Scientist: The target is a thioredoxin domain-containing protein from Paramecium: MNCLEINTQKDWLEYVVNNQRPVVVSFFAEWCAPCQKLNPQLIQEVEKNPEKWQLALVNVNNDELYDVVQQFAMAQVPSVCLFNMGTQTDSMKGYSERKIKSFLEKIRG

The starting minibinder is: MLTREEYLKAIRELRKDWNANLEGYDANAFFSKLERKAEKAKTEADFQKVHNSLHLLRKLSQGLRAELIAEAN

Backbone model:
């Protein structure tokens, strides 16, 4: 499974922290119109290159994930974090066409 | 920990400020849900969830407003 919504701390530990593969984590909210533009693009990129990346979607309004959201996405949505072997190696905060294009070029390789 | 009435007041004040400054981020449905959570809260854990959601929304408001200001300049 290359794209998964994270709903619990157990999901976070299993699919992000304890994941040996690169994971793109997208922090979103239902009320976030730029997130609705970004997330489909991330899903398409992961599905084009499933051997490179996995995608985890985190709803910032999910009470079970408050600590995760506070640590990684507290100031902005959308926020996208790159994790390698459980460690954050890069991030993109906010939304602009320039930032999105740069970030997508990075994950494409 | 605030009282129920204090949480409801805080939620309503943040909603007003949010709607005045973050028009592109329509969170009214979520604010209504949060009000209902505060109205129905009975345990300390219930109120802690309300507290956490309110705290998160305040921080997100600060970050989103800062981003909008930066884009305008």

All structures and binding outcomes here are computed, not measured.

So if I introduce A27→Y and K37→R into the binder, does binding go down?

Colleague: Yes, predicted binding drops sharply. The binder's loop residue A27 rests against target W31, and its K37, in helix 2, forms a salt bridge with target D63. The mutant has no reliable pose, so the cause is unclear.

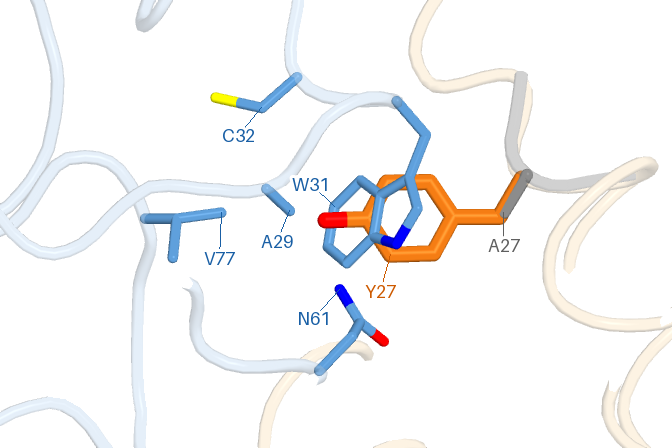
A27→Y near target W31 and C32, with the old side chain gray, the new one orange and target residues blue. In every panel, a dashed line is a polar contact in that particular model; the text goes by what most predictions agree on, which may be fewer bonds.

Scientist: Do Y25→R and K49→R push affinity up or down?

Colleague: Far down, by prediction. The binder's loop residue Y25 covers target W31, C32 and P34, while its K49, in helix 3, pairs with target E64. No dependable pose emerges, but arginine may suit that nonpolar patch poorly.

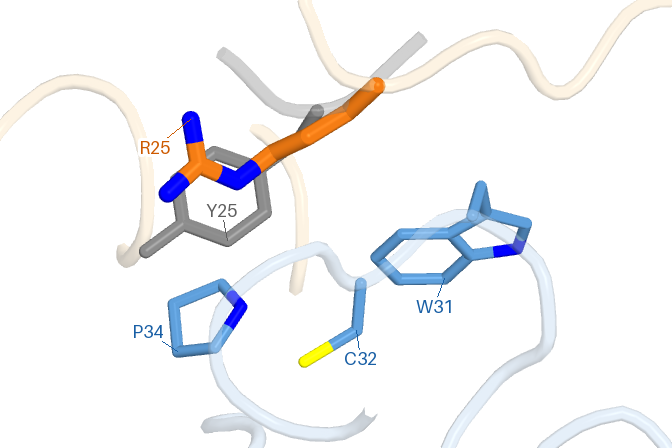
Y25→R beside target W31, C32 and P34.

Scientist: What do K37→R and L60→K do to the strength of the complex?

Colleague: Weaken it greatly in the model, leaving the pose uncertain. Binder L60, in helix 3, nestles among target W31, A75, Q76 and V77, where burying a charge is probably costly.

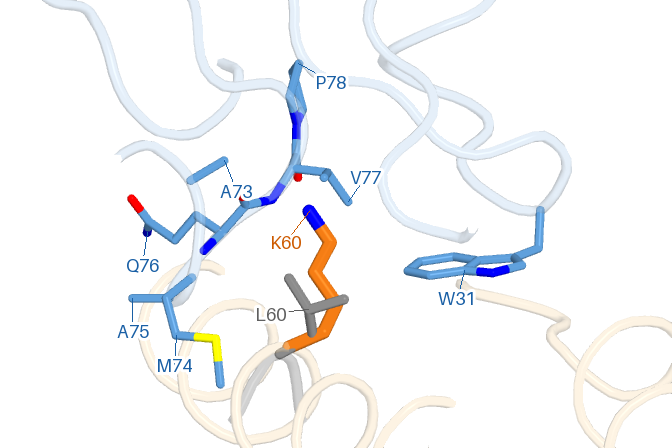
L60→K near target W31 and A75 to V77.

Scientist: Say whether A27→L with L60→H hurts or helps binding.

Colleague: It hurts predicted binding. Binder L27 still touches target W31, but the pose shifts. The more polar histidine leaves target A75 to V77 for C32 and P34, and binder W18 loses target W31.

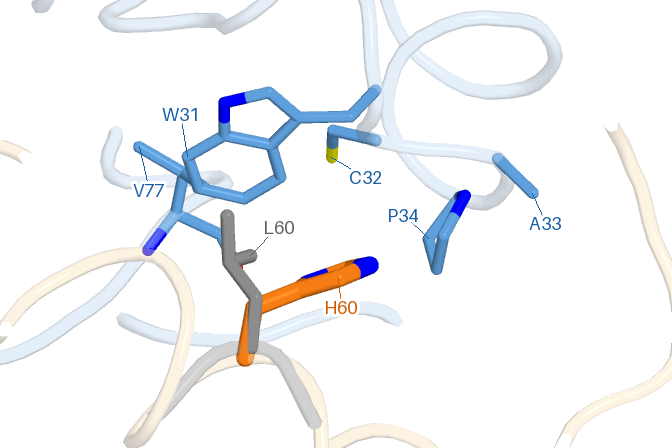
L60→H with target W31, C32, P34 and V77.

Scientist: What do F30→V and N52→W do to affinity?

Colleague: Lower it steeply, the model says. Binder F30, in helix 2, lies against target N61, and binder N52, in helix 3, against target Y66. Without a trustworthy new pose, I can't separate the shrinking of one from the enlarging of the other.

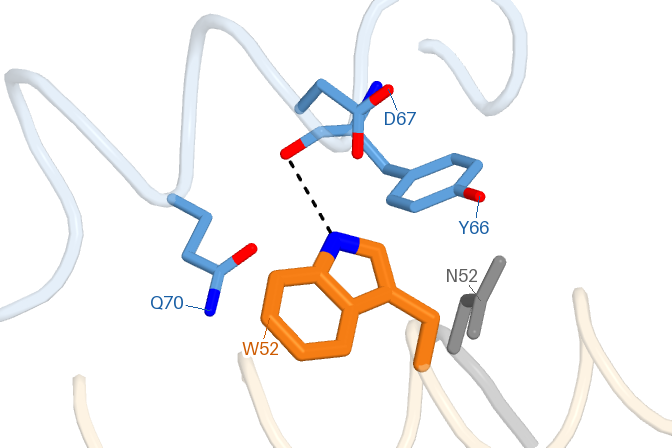
N52→W near target Y66 and Q70.

Scientist: If I introduce Y25→L and L60→Y, does binding go down?

Colleague: Yes, it is predicted to drop, and the pose is doubtful. Leucine may cover target W31 and P34 less well than a ring, or tyrosine's hydroxyl may sit badly near target V77.

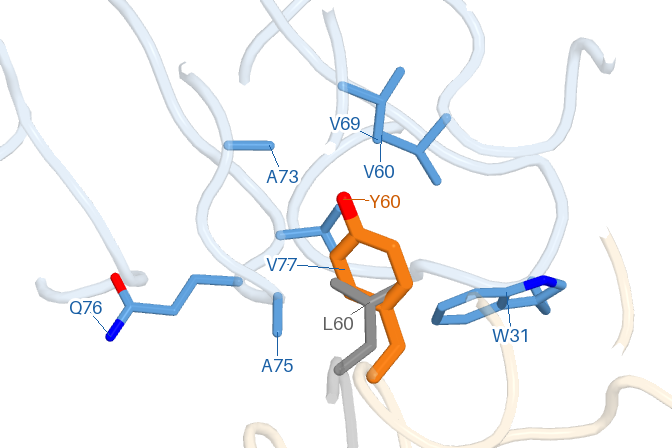
L60→Y among target W31, V69 and V77.

Scientist: I'd welcome your opinion on whether F30→Q and L60→F push affinity up or down.

Colleague: Up, as predicted, so this becomes the baseline. Binder F60 keeps leucine's partners and also reaches target V60 and V69, suggesting that a larger nonpolar ring fills the pocket better. Binder Q30 hydrogen-bonds to target N61 and touches target W31, so either change could contribute.

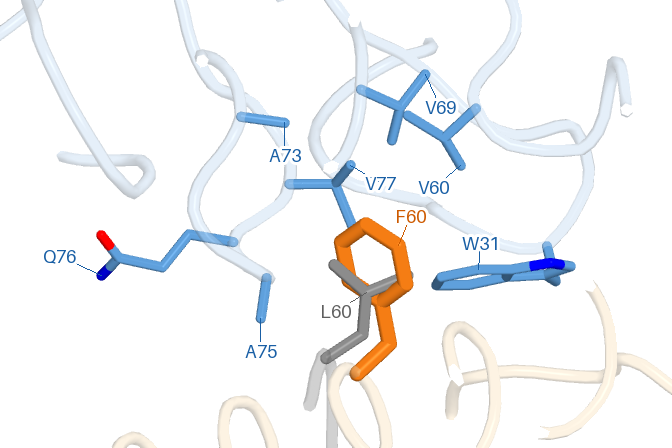
L60→F among target W31, V60, V69 and V77.

Scientist: What do K37→R and L64→N do to the complex?

Colleague: Strengthen it in the model, and both carry forward. Binder R37 keeps the salt bridge to target D63. Position 64, in the binder's helix 3, trades contact with target W31 for Q76 and a hydrogen bond to the target's V77 backbone. A small amide plausibly suits that loop's available backbone.

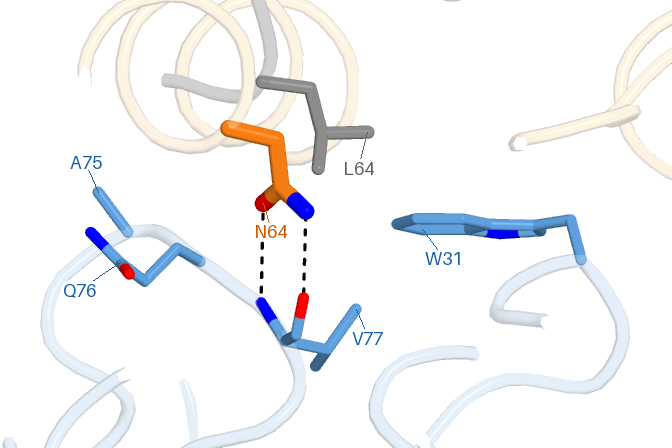
L64→N beside target W31, Q76 and V77.

Scientist: Does S53→Q with L57→F hurt or help?

Colleague: It helps predicted binding and gives the new baseline. In the binder's helix 3, S53 and L57 only graze the target. The longer glutamine hydrogen-bonds to target D63 and N61, including N61's backbone, while phenylalanine settles against target W31. Both seem to close gaps, though binder Q30 swaps target N61 for target E30.

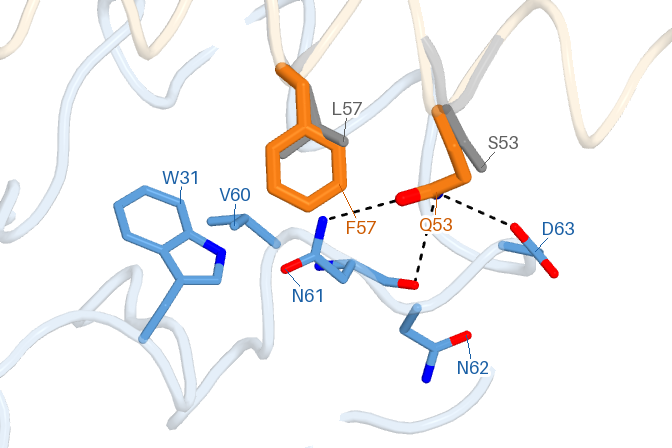
S53→Q and L57→F with target W31, N61 and D63.

Scientist: What do N28→D and E67→A do to affinity?

Colleague: Raise predicted affinity, so both join the baseline. The contacts don't explain why: binder position 28, in helix 2, has no lasting contact either way, and binder position 67, in helix 3, loses most of its contact with target Q76.

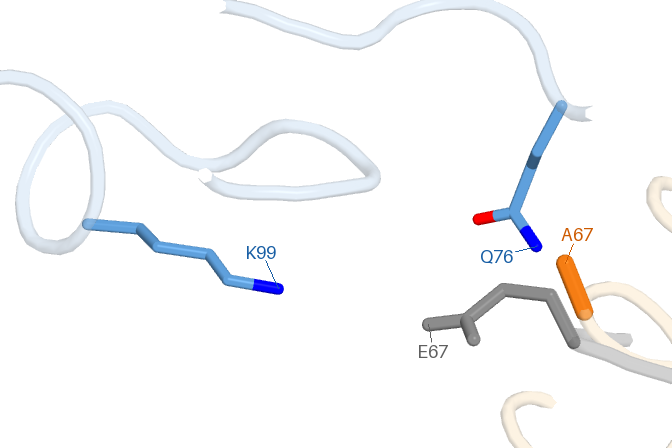
E67→A near target Q76 and K99.

Scientist: So with R37→K and Q53→H, does binding go down?

Colleague: Yes, predicted binding falls a long way. Binder K37 still pairs with target D63, and binder H53 hydrogen-bonds to it too, but glutamine's bonds to target N61 vanish. That loss is the likelier cause.

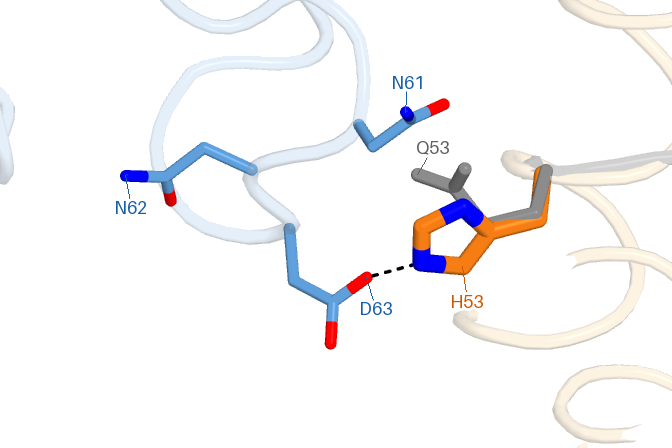
Q53→H beside target N61 and D63.

Scientist: Which way do Q53→S and K59→M push affinity?

Colleague: Down, in the prediction. Serine appears too short to hold target N61 and D63. In the binder's helix 3, M59 leans on target A75 just as lysine does.

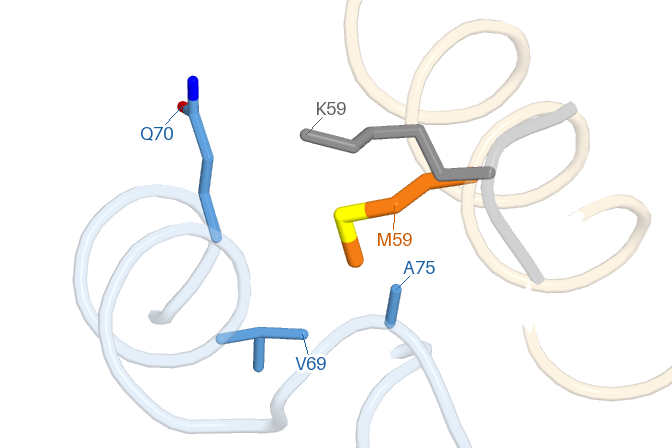
K59→M near target V69, Q70 and A75.

Scientist: What do W18→P and H55→D do to the complex?

Colleague: Weaken the modelled complex severely. Binder W18, in helix 1, lies against target W31; proline loses that contact and may disturb the helix. In the binder's helix 3, H55 rests on target Y66 and hydrogen-bonds to Q70, whereas aspartate only hydrogen-bonds to Y66. Binder A27 and F60 also lose target W31.

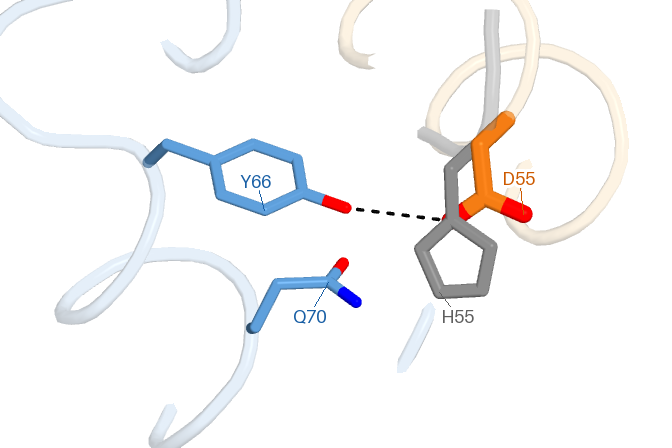
H55→D beside target Y66 and Q70.

Scientist: Say whether Y25→F with K59→M hurts or helps.

Colleague: Neither; predicted binding is about level, and the baseline stays. Binder F25 covers target W31, C32 and P34 like tyrosine, so the hydroxyl looks dispensable. Binder M59 again keeps target A75, which points to Q53→S as the trouble in that earlier pair.

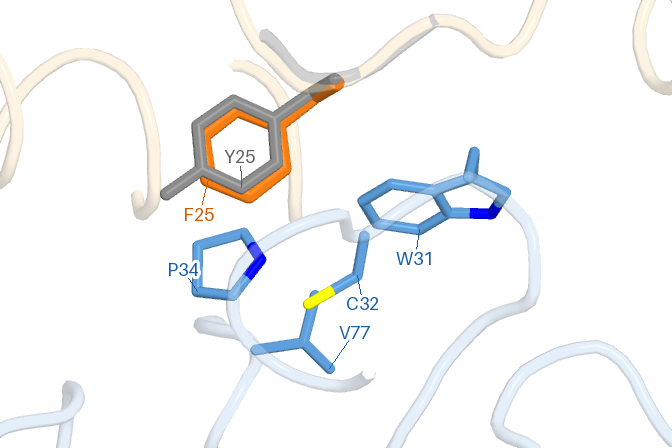
Y25→F against target W31, C32 and P34.

Scientist: What do R37→H and N64→F do to affinity?

Colleague: Lower predicted affinity substantially. Histidine, shorter and mostly neutral, loses the salt bridge to target D63. Phenylalanine touches target W31 and Q76, but its side chain cannot hydrogen-bond to the target's V77 backbone. Either loss could matter.

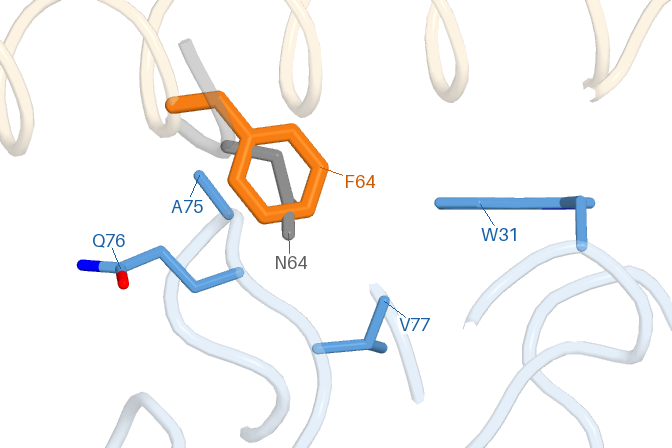
N64→F near target W31, Q76 and V77.

Scientist: If I introduce Q30→E and Q53→K, does binding go down?

Colleague: Yes, it is expected to drop. The new glutamate sits close to the target's own E30, probably repelling it. Binder K53 forms a salt bridge with target D63 and keeps the bond to target N61's backbone, but loses the one to its side chain.

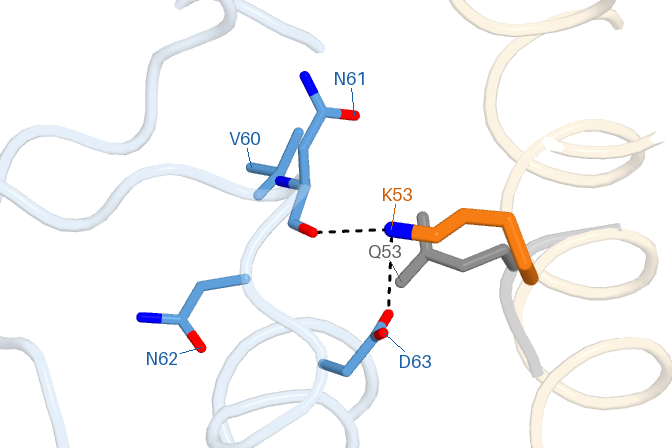
Q53→K beside target N61 and D63.

Scientist: Your opinion on N52→R and F60→M: up or down?

Colleague: Far down, as computed. Binder R52 pairs with target D63 while binder R37 and Q53 lose their bonds to it, suggesting competition. Binder M60 picks up target M74 but loses V69 and A75, perhaps filling the pocket less well than the ring.

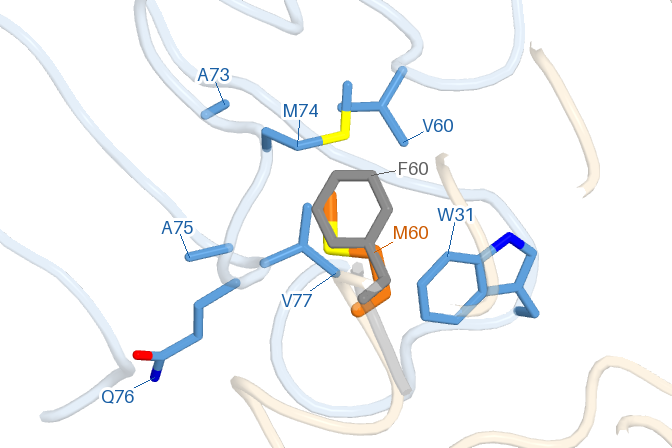
F60→M among target W31, M74, Q76 and V77.

Scientist: What do D26→Y and N52→W do to the complex?

Colleague: Weaken it greatly, by prediction. The binder's loop position 26 keeps its backbone hydrogen bond to target W31's backbone, and binder W52 still meets target Y66. Binder K49 slips off target D63, but that hardly explains so large a fall. Both mutants containing W52 fare badly, though neither isolates it.

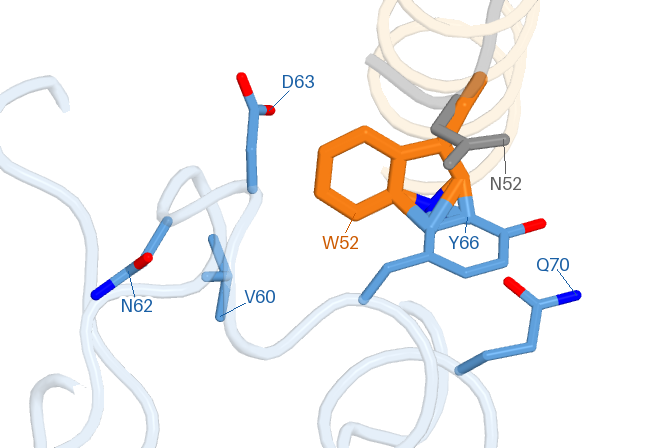
N52→W near target D63, Y66 and Q70.

Scientist: Which design is best overall?

Colleague: The baseline carrying N28→D, F30→Q, K37→R, S53→Q, L57→F, L60→F, L64→N and E67→A. It is predicted to bind far better than the start, with a confidently modelled interface: MLTREEYLKAIRELRKDWNANLEGYDADAQFSKLERRAEKAKTEADFQKVHNQLHLFRKFSQGNRAALIAEAN

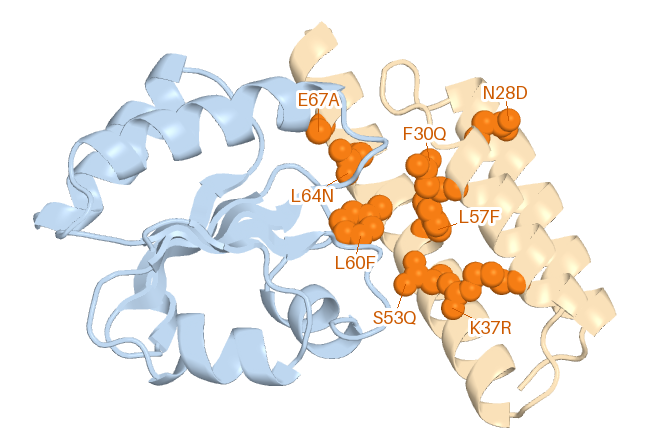
The final complex, with the target pale blue, the binder pale orange and the changed side chains as orange spheres.

Scientist: What does this target want from a binder?

Colleague: The predictions favor surrounding target W31 with binder W18, A27, Q30, F57 and a tyrosine or phenylalanine at 25. At binder position 60, they favor phenylalanine, reaching from target W31 to V60, V69 and V77.

Around that core, they favor well-placed polar groups: binder Q53 for target N61 and D63, a long positive side chain at 37 for target D63, binder N64 for the target's V77 backbone, and binder H55 for target Y66 and Q70. Binder position 59 tolerates lysine or methionine.

They disfavor charged or polar side chains at binder position 60, an acid at 30, proline at 18, tryptophan or arginine at 52, and giving up glutamine at 53. Since the changes come in pairs, each of these preferences is an inference.